Mutations at the interface between a minibinder and Imm3

A methionine near the amino terminus of Imm3, an immunity protein from Bacteroides, lay against two helices of the starting minibinder. All structures described here were computed, and the outcomes reflect predicted interface quality rather than measured affinity.

Target sequence: MYEEDYFMKLIQEFFQALDKAIHGKKSLDNPSDQENCVSDLYGSYFQADSAFFYGYDVMTILGFLRERCEEQDLPMMIEMISELFYQDALLKTDDALKNNLLEKALFFLSYLDEQSDTYSVERKDKIALIKRMLGRE

Starting binder sequence: GLNLSPLTKQYLAEQEELVAEAAVVTADGSLSNAEVKKRMDAISNQFMYLVKLTFRDQIANGATQDELDRVRKMQVGMLRKIRALKKARMQ

Co-folded model of the target and the binder:
């Protein structure tokens, strides 16, 4: 059971870590280090390593997240993992892995969009962008 | 002195509106418990989305850790109010 302050700190720490992994000077100087810093975030924030998130299907991943957070916190956990999938995909040179991660990002963003009564231009724009990257424009 | 960008001020104001909406919803005796739960869950989800947007804006504007902590404490206070209202109405 999460305290509100603890969960909000976790959210902030995740987005800071992701930003640093992508934009930190050491990461920008060495693409291999950047990729590793990003892939390490799965274990650091989602309780399974990148091999789990790369290898399992979206319904398994969704169930895994549901078991590990309060129902009220699940939408934000999905926001976080969808952004991680997206940013991780941008770093891949292997097209099969890149498309795997883009498909996962697309699934989780679409999941959030279907669950929301509130229109989000940002989310819909990212969904459209990912669809273009996958050739589904 | 907390120097907030216009966009962060807007997000915080939207969160205060969600607190006000939570008070209205939980005080409405014509709503069933199921409808109150549905509306309060939607309020909470939007609130947390605004937490993400606020933090992103603060990072983009070079916020210090102290500034991030101050805004987070404001948001924790608001979320606790929303959750307390739901708890009091549902029990």

This methionine, target Met8, lay near acidic Glu4 and Asp5. Each round modified the best design so far, termed the reference. Mutated residues belong to the binder, and their contact partners to the target.

Round 1 changed Met48 to Lys and Tyr49 to Gly in helix 2, and Leu68 to Gln in helix 3. Met48 had rested on target Phe7 and Met8, Tyr49 had touched Glu79 and hydrogen-bonded to Ser120 and Glu122, and Leu68 had grazed Gln12 and Gln16. In this variant, the predicted interaction was greatly weakened. No reliable binding arrangement emerged, possibly because nonpolar and aromatic packing were removed together.

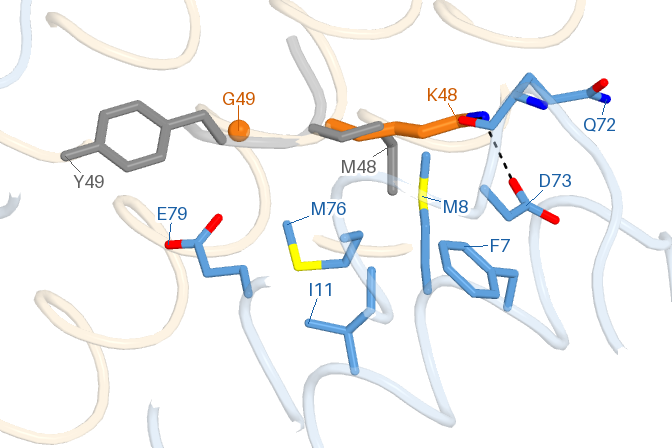
Met48 to Lys and Tyr49 to Gly near target Phe7, Met8 and Glu79, with old side chains gray, new ones orange and target residues blue. In every panel, a dashed line is a polar contact in that particular model; the text follows the consensus of the predictions, so the two can differ.

Round 2 changed Ser44 to Glu, Lys52 to Leu and Ile59 to Val in helix 2. Ser44 had lacked a steady partner, Lys52 had touched target Phe15 and paired with Glu79, and Ile59 had grazed Gln16. The modelled interface was plausibly more stable, and all three mutations were retained. Leu52 kept the Phe15 contact without the salt bridge, while the others contacted little, suggesting that this aromatic surface suited a nonpolar neighbour.

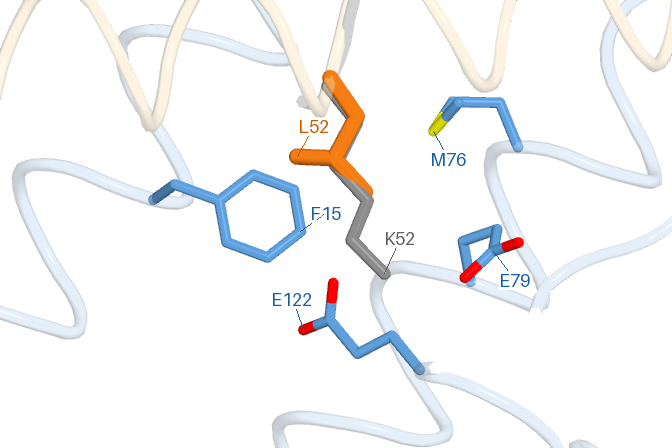
Lys52 to Leu near target Phe15, Met76 and Glu79.

Round 3 changed Gly1 to Ser, Gln46 to Glu and Leu79 to Lys. Terminal Gly1 had lacked a partner, Gln46 in helix 2 had touched target Thr118, and Leu79 in helix 3 had met Glu4 and Met8. The predicted association seemed to deteriorate, so the reference stood. Glu46 hydrogen-bonded to Thr118, but Lys79 formed no salt bridge and binder Arg80 lost its bridge to Glu4, perhaps leaving the added charge uncompensated.

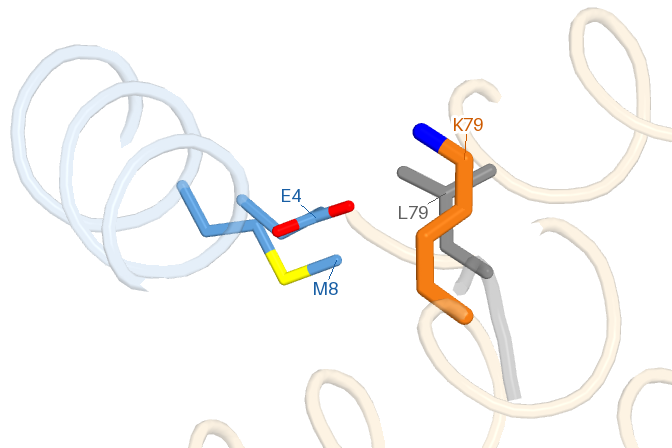
Leu79 to Lys beside target Glu4 and Met8.

Round 4 changed Tyr49 to Trp and, in helix 3, Arg72 to Ala and Arg80 to His. Tyr49 had hydrogen-bonded to target Ser120, Arg72 had engaged Asp5, Met8, Lys9 and Gln12, and Arg80 had paired with Glu4. The computed result was a large regression from the reference. Trp49 touched Ser120 without bonding, Ala72 scarcely reached the target, and His80 moved to Tyr2. Lost hydrogen bonds and salt bridges probably contributed.

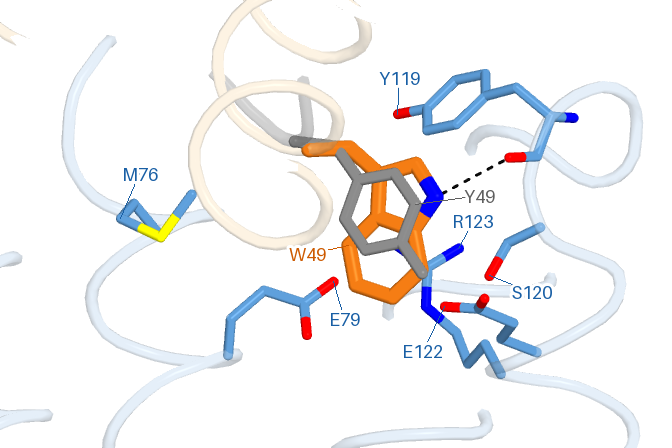
Tyr49 to Trp near target Glu79, Ser120 and Arg123.

Round 5 changed only Gln75 to Met, at a helix 3 position facing target Met8. Predicted binding got better, and the mutation was kept. Met75 retained that contact, presumably matching its nonpolar partner better than an amide had. Elsewhere, binder Tyr11 gained a hydrogen bond to target Glu122.

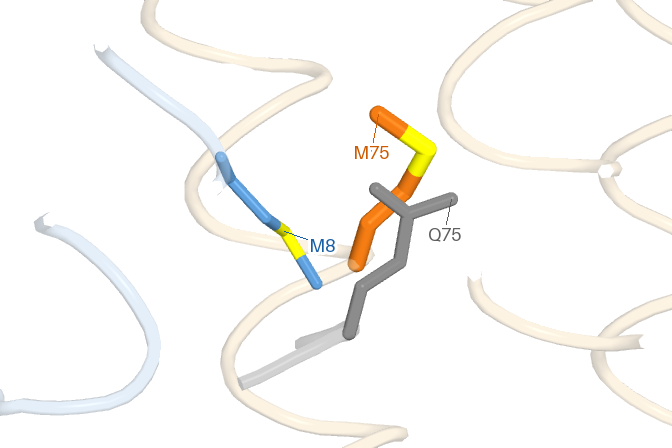
Gln75 to Met beside target Met8.

Round 6 changed Gln10 to Arg, Gln46 to Glu and Leu79 to Lys. Gln10 in helix 1 had lacked a partner, Gln46 had engaged target Thr118 and the Tyr119 backbone, and Leu79 had touched Glu4 and Met8. The predicted interaction was strengthened in this variant, which became the reference. Arg10 paired with Glu122, and Lys79 with Asp5 while still touching Met8. Two of these mutations had also appeared in round 3, so the difference may reflect Arg10, the Met75 background or the retention of Gly1.

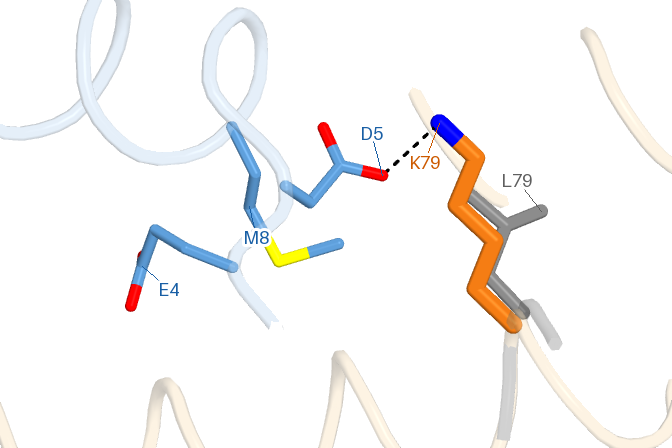
Leu79 to Lys near target Glu4, Asp5 and Met8.

Round 7 changed Phe55 to Ala, Arg72 to Asp and Lys79 to Met. Phe55 in helix 2 had covered target Met8, Ile11 and Gln12, while Arg72 and Lys79 had paired with Glu4 and Asp5, respectively. The modelled interface was plausibly less stable. Ala55 and Asp72 made only glancing contact and Met79 kept just Met8, suggesting losses in both packing and charge pairing.

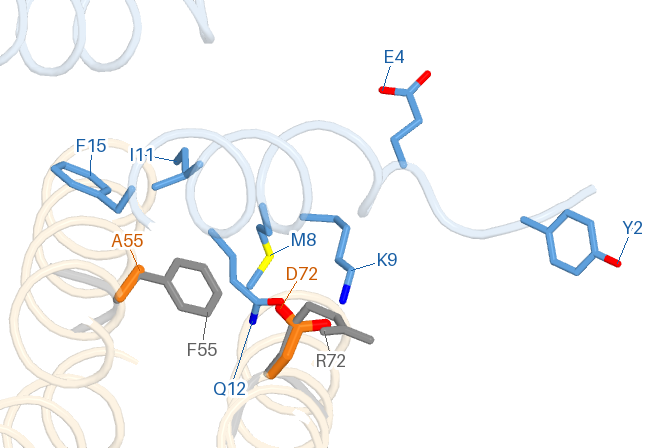
Arg72 to Asp and Phe55 to Ala near target Glu4, Met8, Ile11 and Gln12.

Round 8 changed Gln65 to Ser in helix 3, where the glutamine had hydrogen-bonded to target Gln16. The predicted association seemed to hold, and the reference was unchanged. Serine bonded to the same partner, so a shorter polar side chain apparently sufficed.

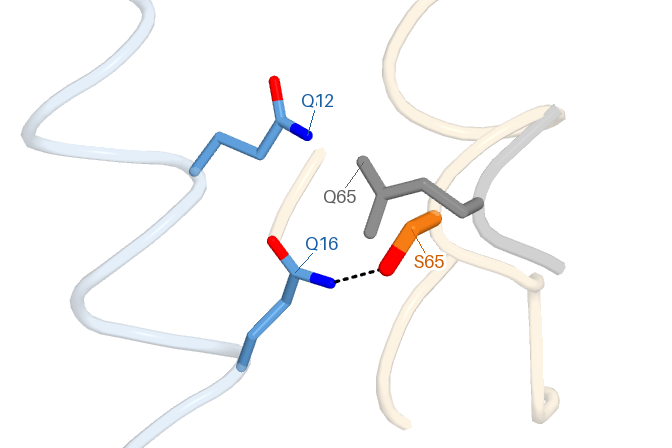
Gln65 to Ser near target Gln12 and Gln16.

Round 9 changed Ala42 to Lys, Tyr49 to Arg and Leu52 to Tyr in helix 2. Ala42 had lacked a partner, Tyr49 had contacted target Met76, Glu79, Ser120 and Arg123, and Leu52 had met Ile11, Phe15, Met76 and Glu79. The prediction was a regression from the reference. Lys42 reached Asp117, Arg49 paired with Glu79 but approached positive Arg123, and Tyr52 gained Met80 but lost Ile11. Repulsion, along with lost helix 1 contacts to target Glu122, may have outweighed the gains.

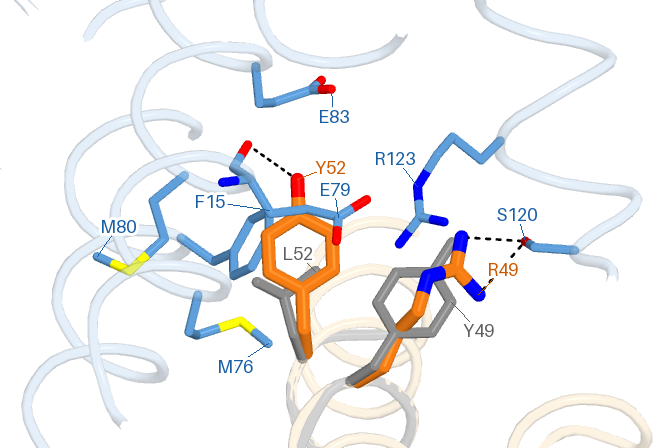
Tyr49 to Arg and Leu52 to Tyr near target Phe15, Glu79 and Arg123.

Round 10 changed Val51 to Ile, Phe55 to Leu and Arg56 to His in helix 2. Val51 and Phe55 had both touched target Met8, and Arg56 had rested on Phe15 and paired with Glu83. Here, predicted binding got worse. Ile51 still reached Met8 but Leu55 did not, and His56 touched Glu83 without a salt bridge. Either loss could have mattered.

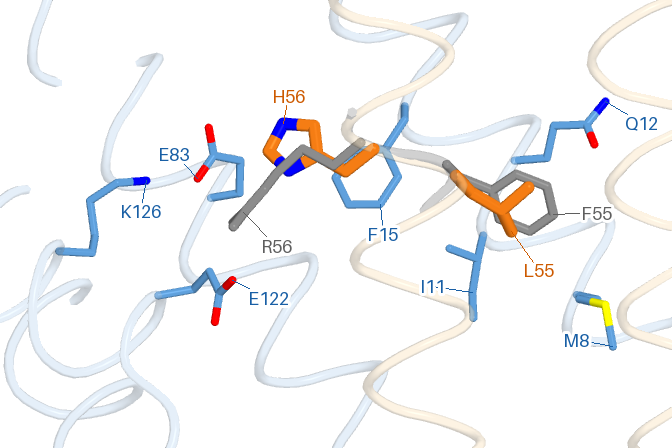
Phe55 to Leu and Arg56 to His near target Met8, Phe15 and Glu83.

Round 11 changed Arg56 to Met, Arg72 to Gln and Lys79 to Asn. The original residues had paired with target Glu83, Glu4 and Asp5, respectively. In this variant, the modelled interaction was weakened. The neutral replacements kept some contact but no salt bridges, for which a new pairing of binder Arg80 with Asp5 apparently did not compensate.

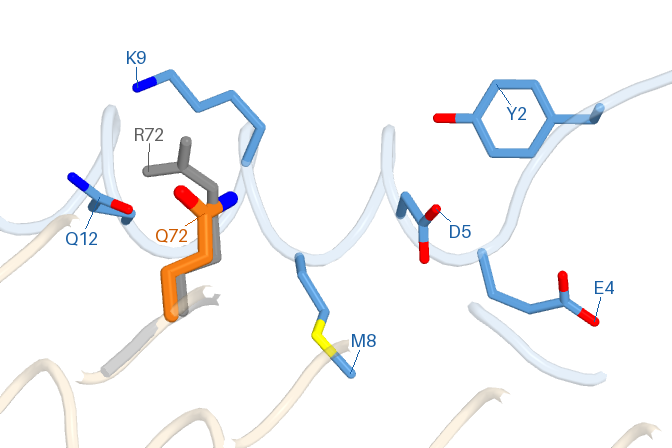
Arg72 to Gln near target Glu4, Asp5, Met8 and Gln12.

Round 12 changed only Val51 to Phe, at a position resting on target Met8. The computed interface was plausibly less stable. Phe51 reached Met8 and Ile11, but binder Phe55 lost both, suggesting that the new ring displaced its neighbour one helical turn away.

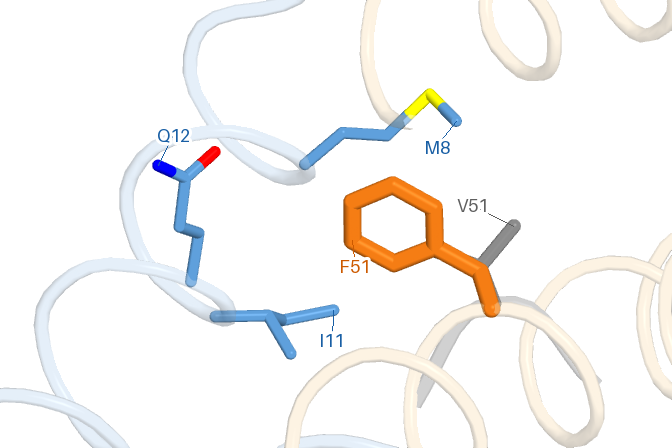
Val51 to Phe beside target Met8, Ile11 and Gln12.

Round 13 changed Leu52 to Phe, Leu68 to Ala and Lys79 to Leu. Leu52 had sat among target Ile11, Phe15 and Met76, Leu68 had touched Gln16, and Lys79 had paired with Asp5. The predicted association seemed to deteriorate. Phe52 lost Ile11, Ala68 traded Gln16 for a backbone hydrogen bond to Gln12, and Leu79 touched Glu4 and Met8. Poorer fit and the missing salt bridge were both possible causes.

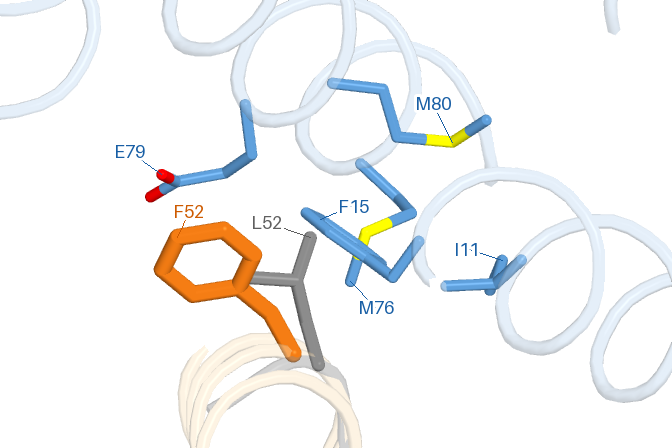
Leu52 to Phe near target Ile11, Phe15 and Met76.

Round 14 changed Asn45 to Ile, Val51 to Phe and Leu68 to Asn. Asn45 in helix 2 had grazed target Met76, Val51 had touched Met8, and Leu68 had met Gln16. The computed result fell far below the reference. Ile45 reached target Gln72 and Pro75 and Phe51 again reached Ile11, but Asn68 made little contact and helix 1 lost its hold on Glu122. The binder may have shifted to accommodate the added bulk.

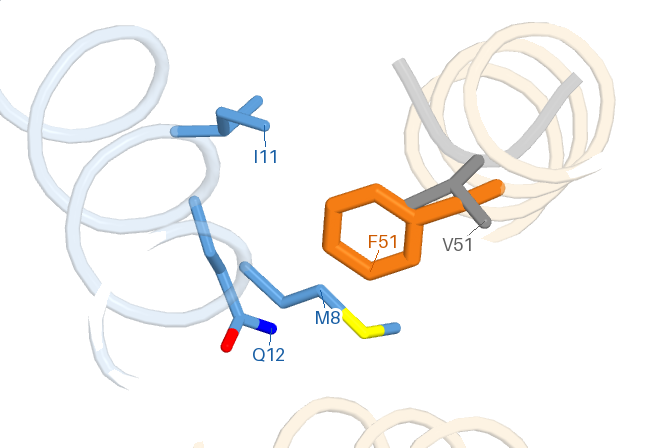
Val51 to Phe near target Met8, Ile11 and Gln12.

Round 15 changed Tyr49 to Arg, Val51 to Ala and Gln65 to Ala. Tyr49 and Gln65 had hydrogen-bonded to target Ser120 and Gln16, respectively, and Val51 had touched Met8. Predicted binding got worse. Those bonds disappeared, Ala51 hardly reached Met8, and Arg49 again approached Arg123, consistent with repulsion and thinner packing.

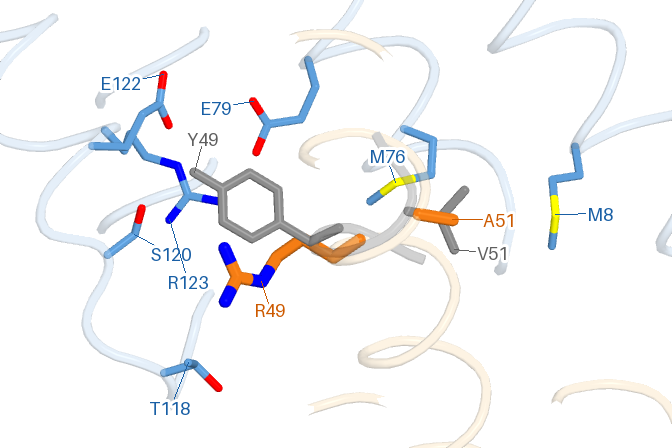
Tyr49 to Arg and Val51 to Ala near target Met8, Ser120 and Arg123.

Round 16 changed Tyr49 to Phe, Leu53 to Ala and Val59 to Leu in helix 2. Tyr49 had bonded to target Ser120, Leu53 had touched Glu122, and Val59 had met Phe15, Gln16 and Asp19. In this variant, the predicted interaction was greatly weakened. Leu59 kept the same partners, but Phe49 left Ser120 and Arg123 for Pro75, and binder Ala53 and Arg10 lost Glu122. The tyrosine hydroxyl and Leu53 may both have anchored this edge, although neither was tested alone.

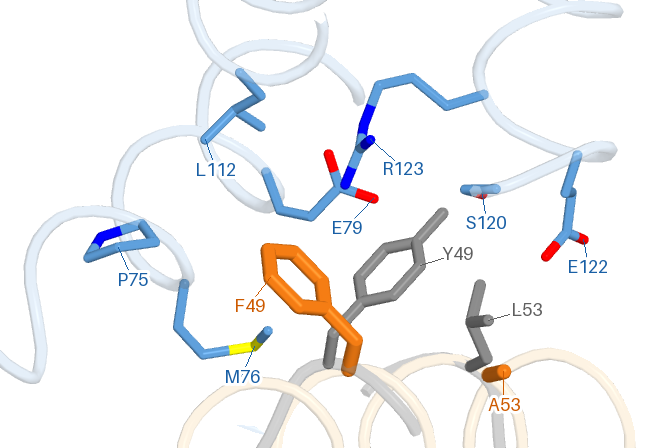
Tyr49 to Phe and Leu53 to Ala near target Pro75, Ser120 and Glu122.

The round 6 design remained the best overall and was predicted to bind far better than the start. It carried Gln10 to Arg, Ser44 to Glu, Gln46 to Glu, Lys52 to Leu, Ile59 to Val, Gln75 to Met and Leu79 to Lys.

Final binder sequence: GLNLSPLTKRYLAEQEELVAEAAVVTADGSLSNAEVKKRMDAIENEFMYLVLLTFRDQVANGATQDELDRVRKMMVGMKRKIRALKKARMQ

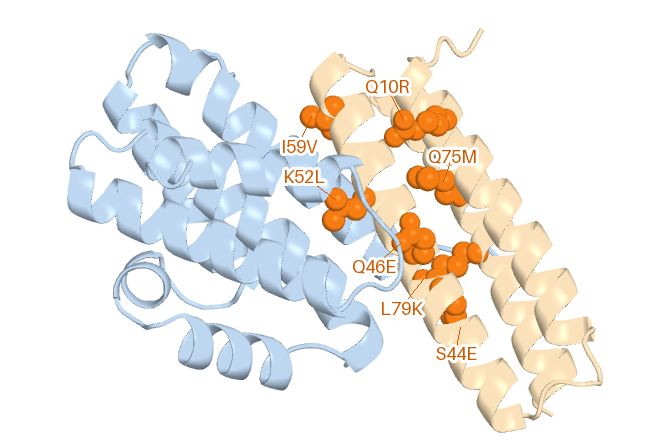
The final complex, with the target pale blue, the binder pale orange and side chains differing from the start as orange spheres.

The predictions favored nonpolar coverage of target Met8, Ile11, Phe15 and Met76 by binder Met48, Val51, Leu52, Phe55 and Met75. Around this core, they favored positive side chains at binder positions 10, 56, 72 and 79, facing target Glu122, Glu83, Glu4 and Asp5, and a tyrosine at 49 bonded to target Ser120. Position 65 accepted either glutamine or serine. Single mutations supported methionine at 75 and argued against phenylalanine at 51. Less directly, combined mutations argued against aromatic rings at 52, smaller side chains at 53, 55 or 68, replacing Tyr49, and neutralizing the positive charges that met the target's acidic rim.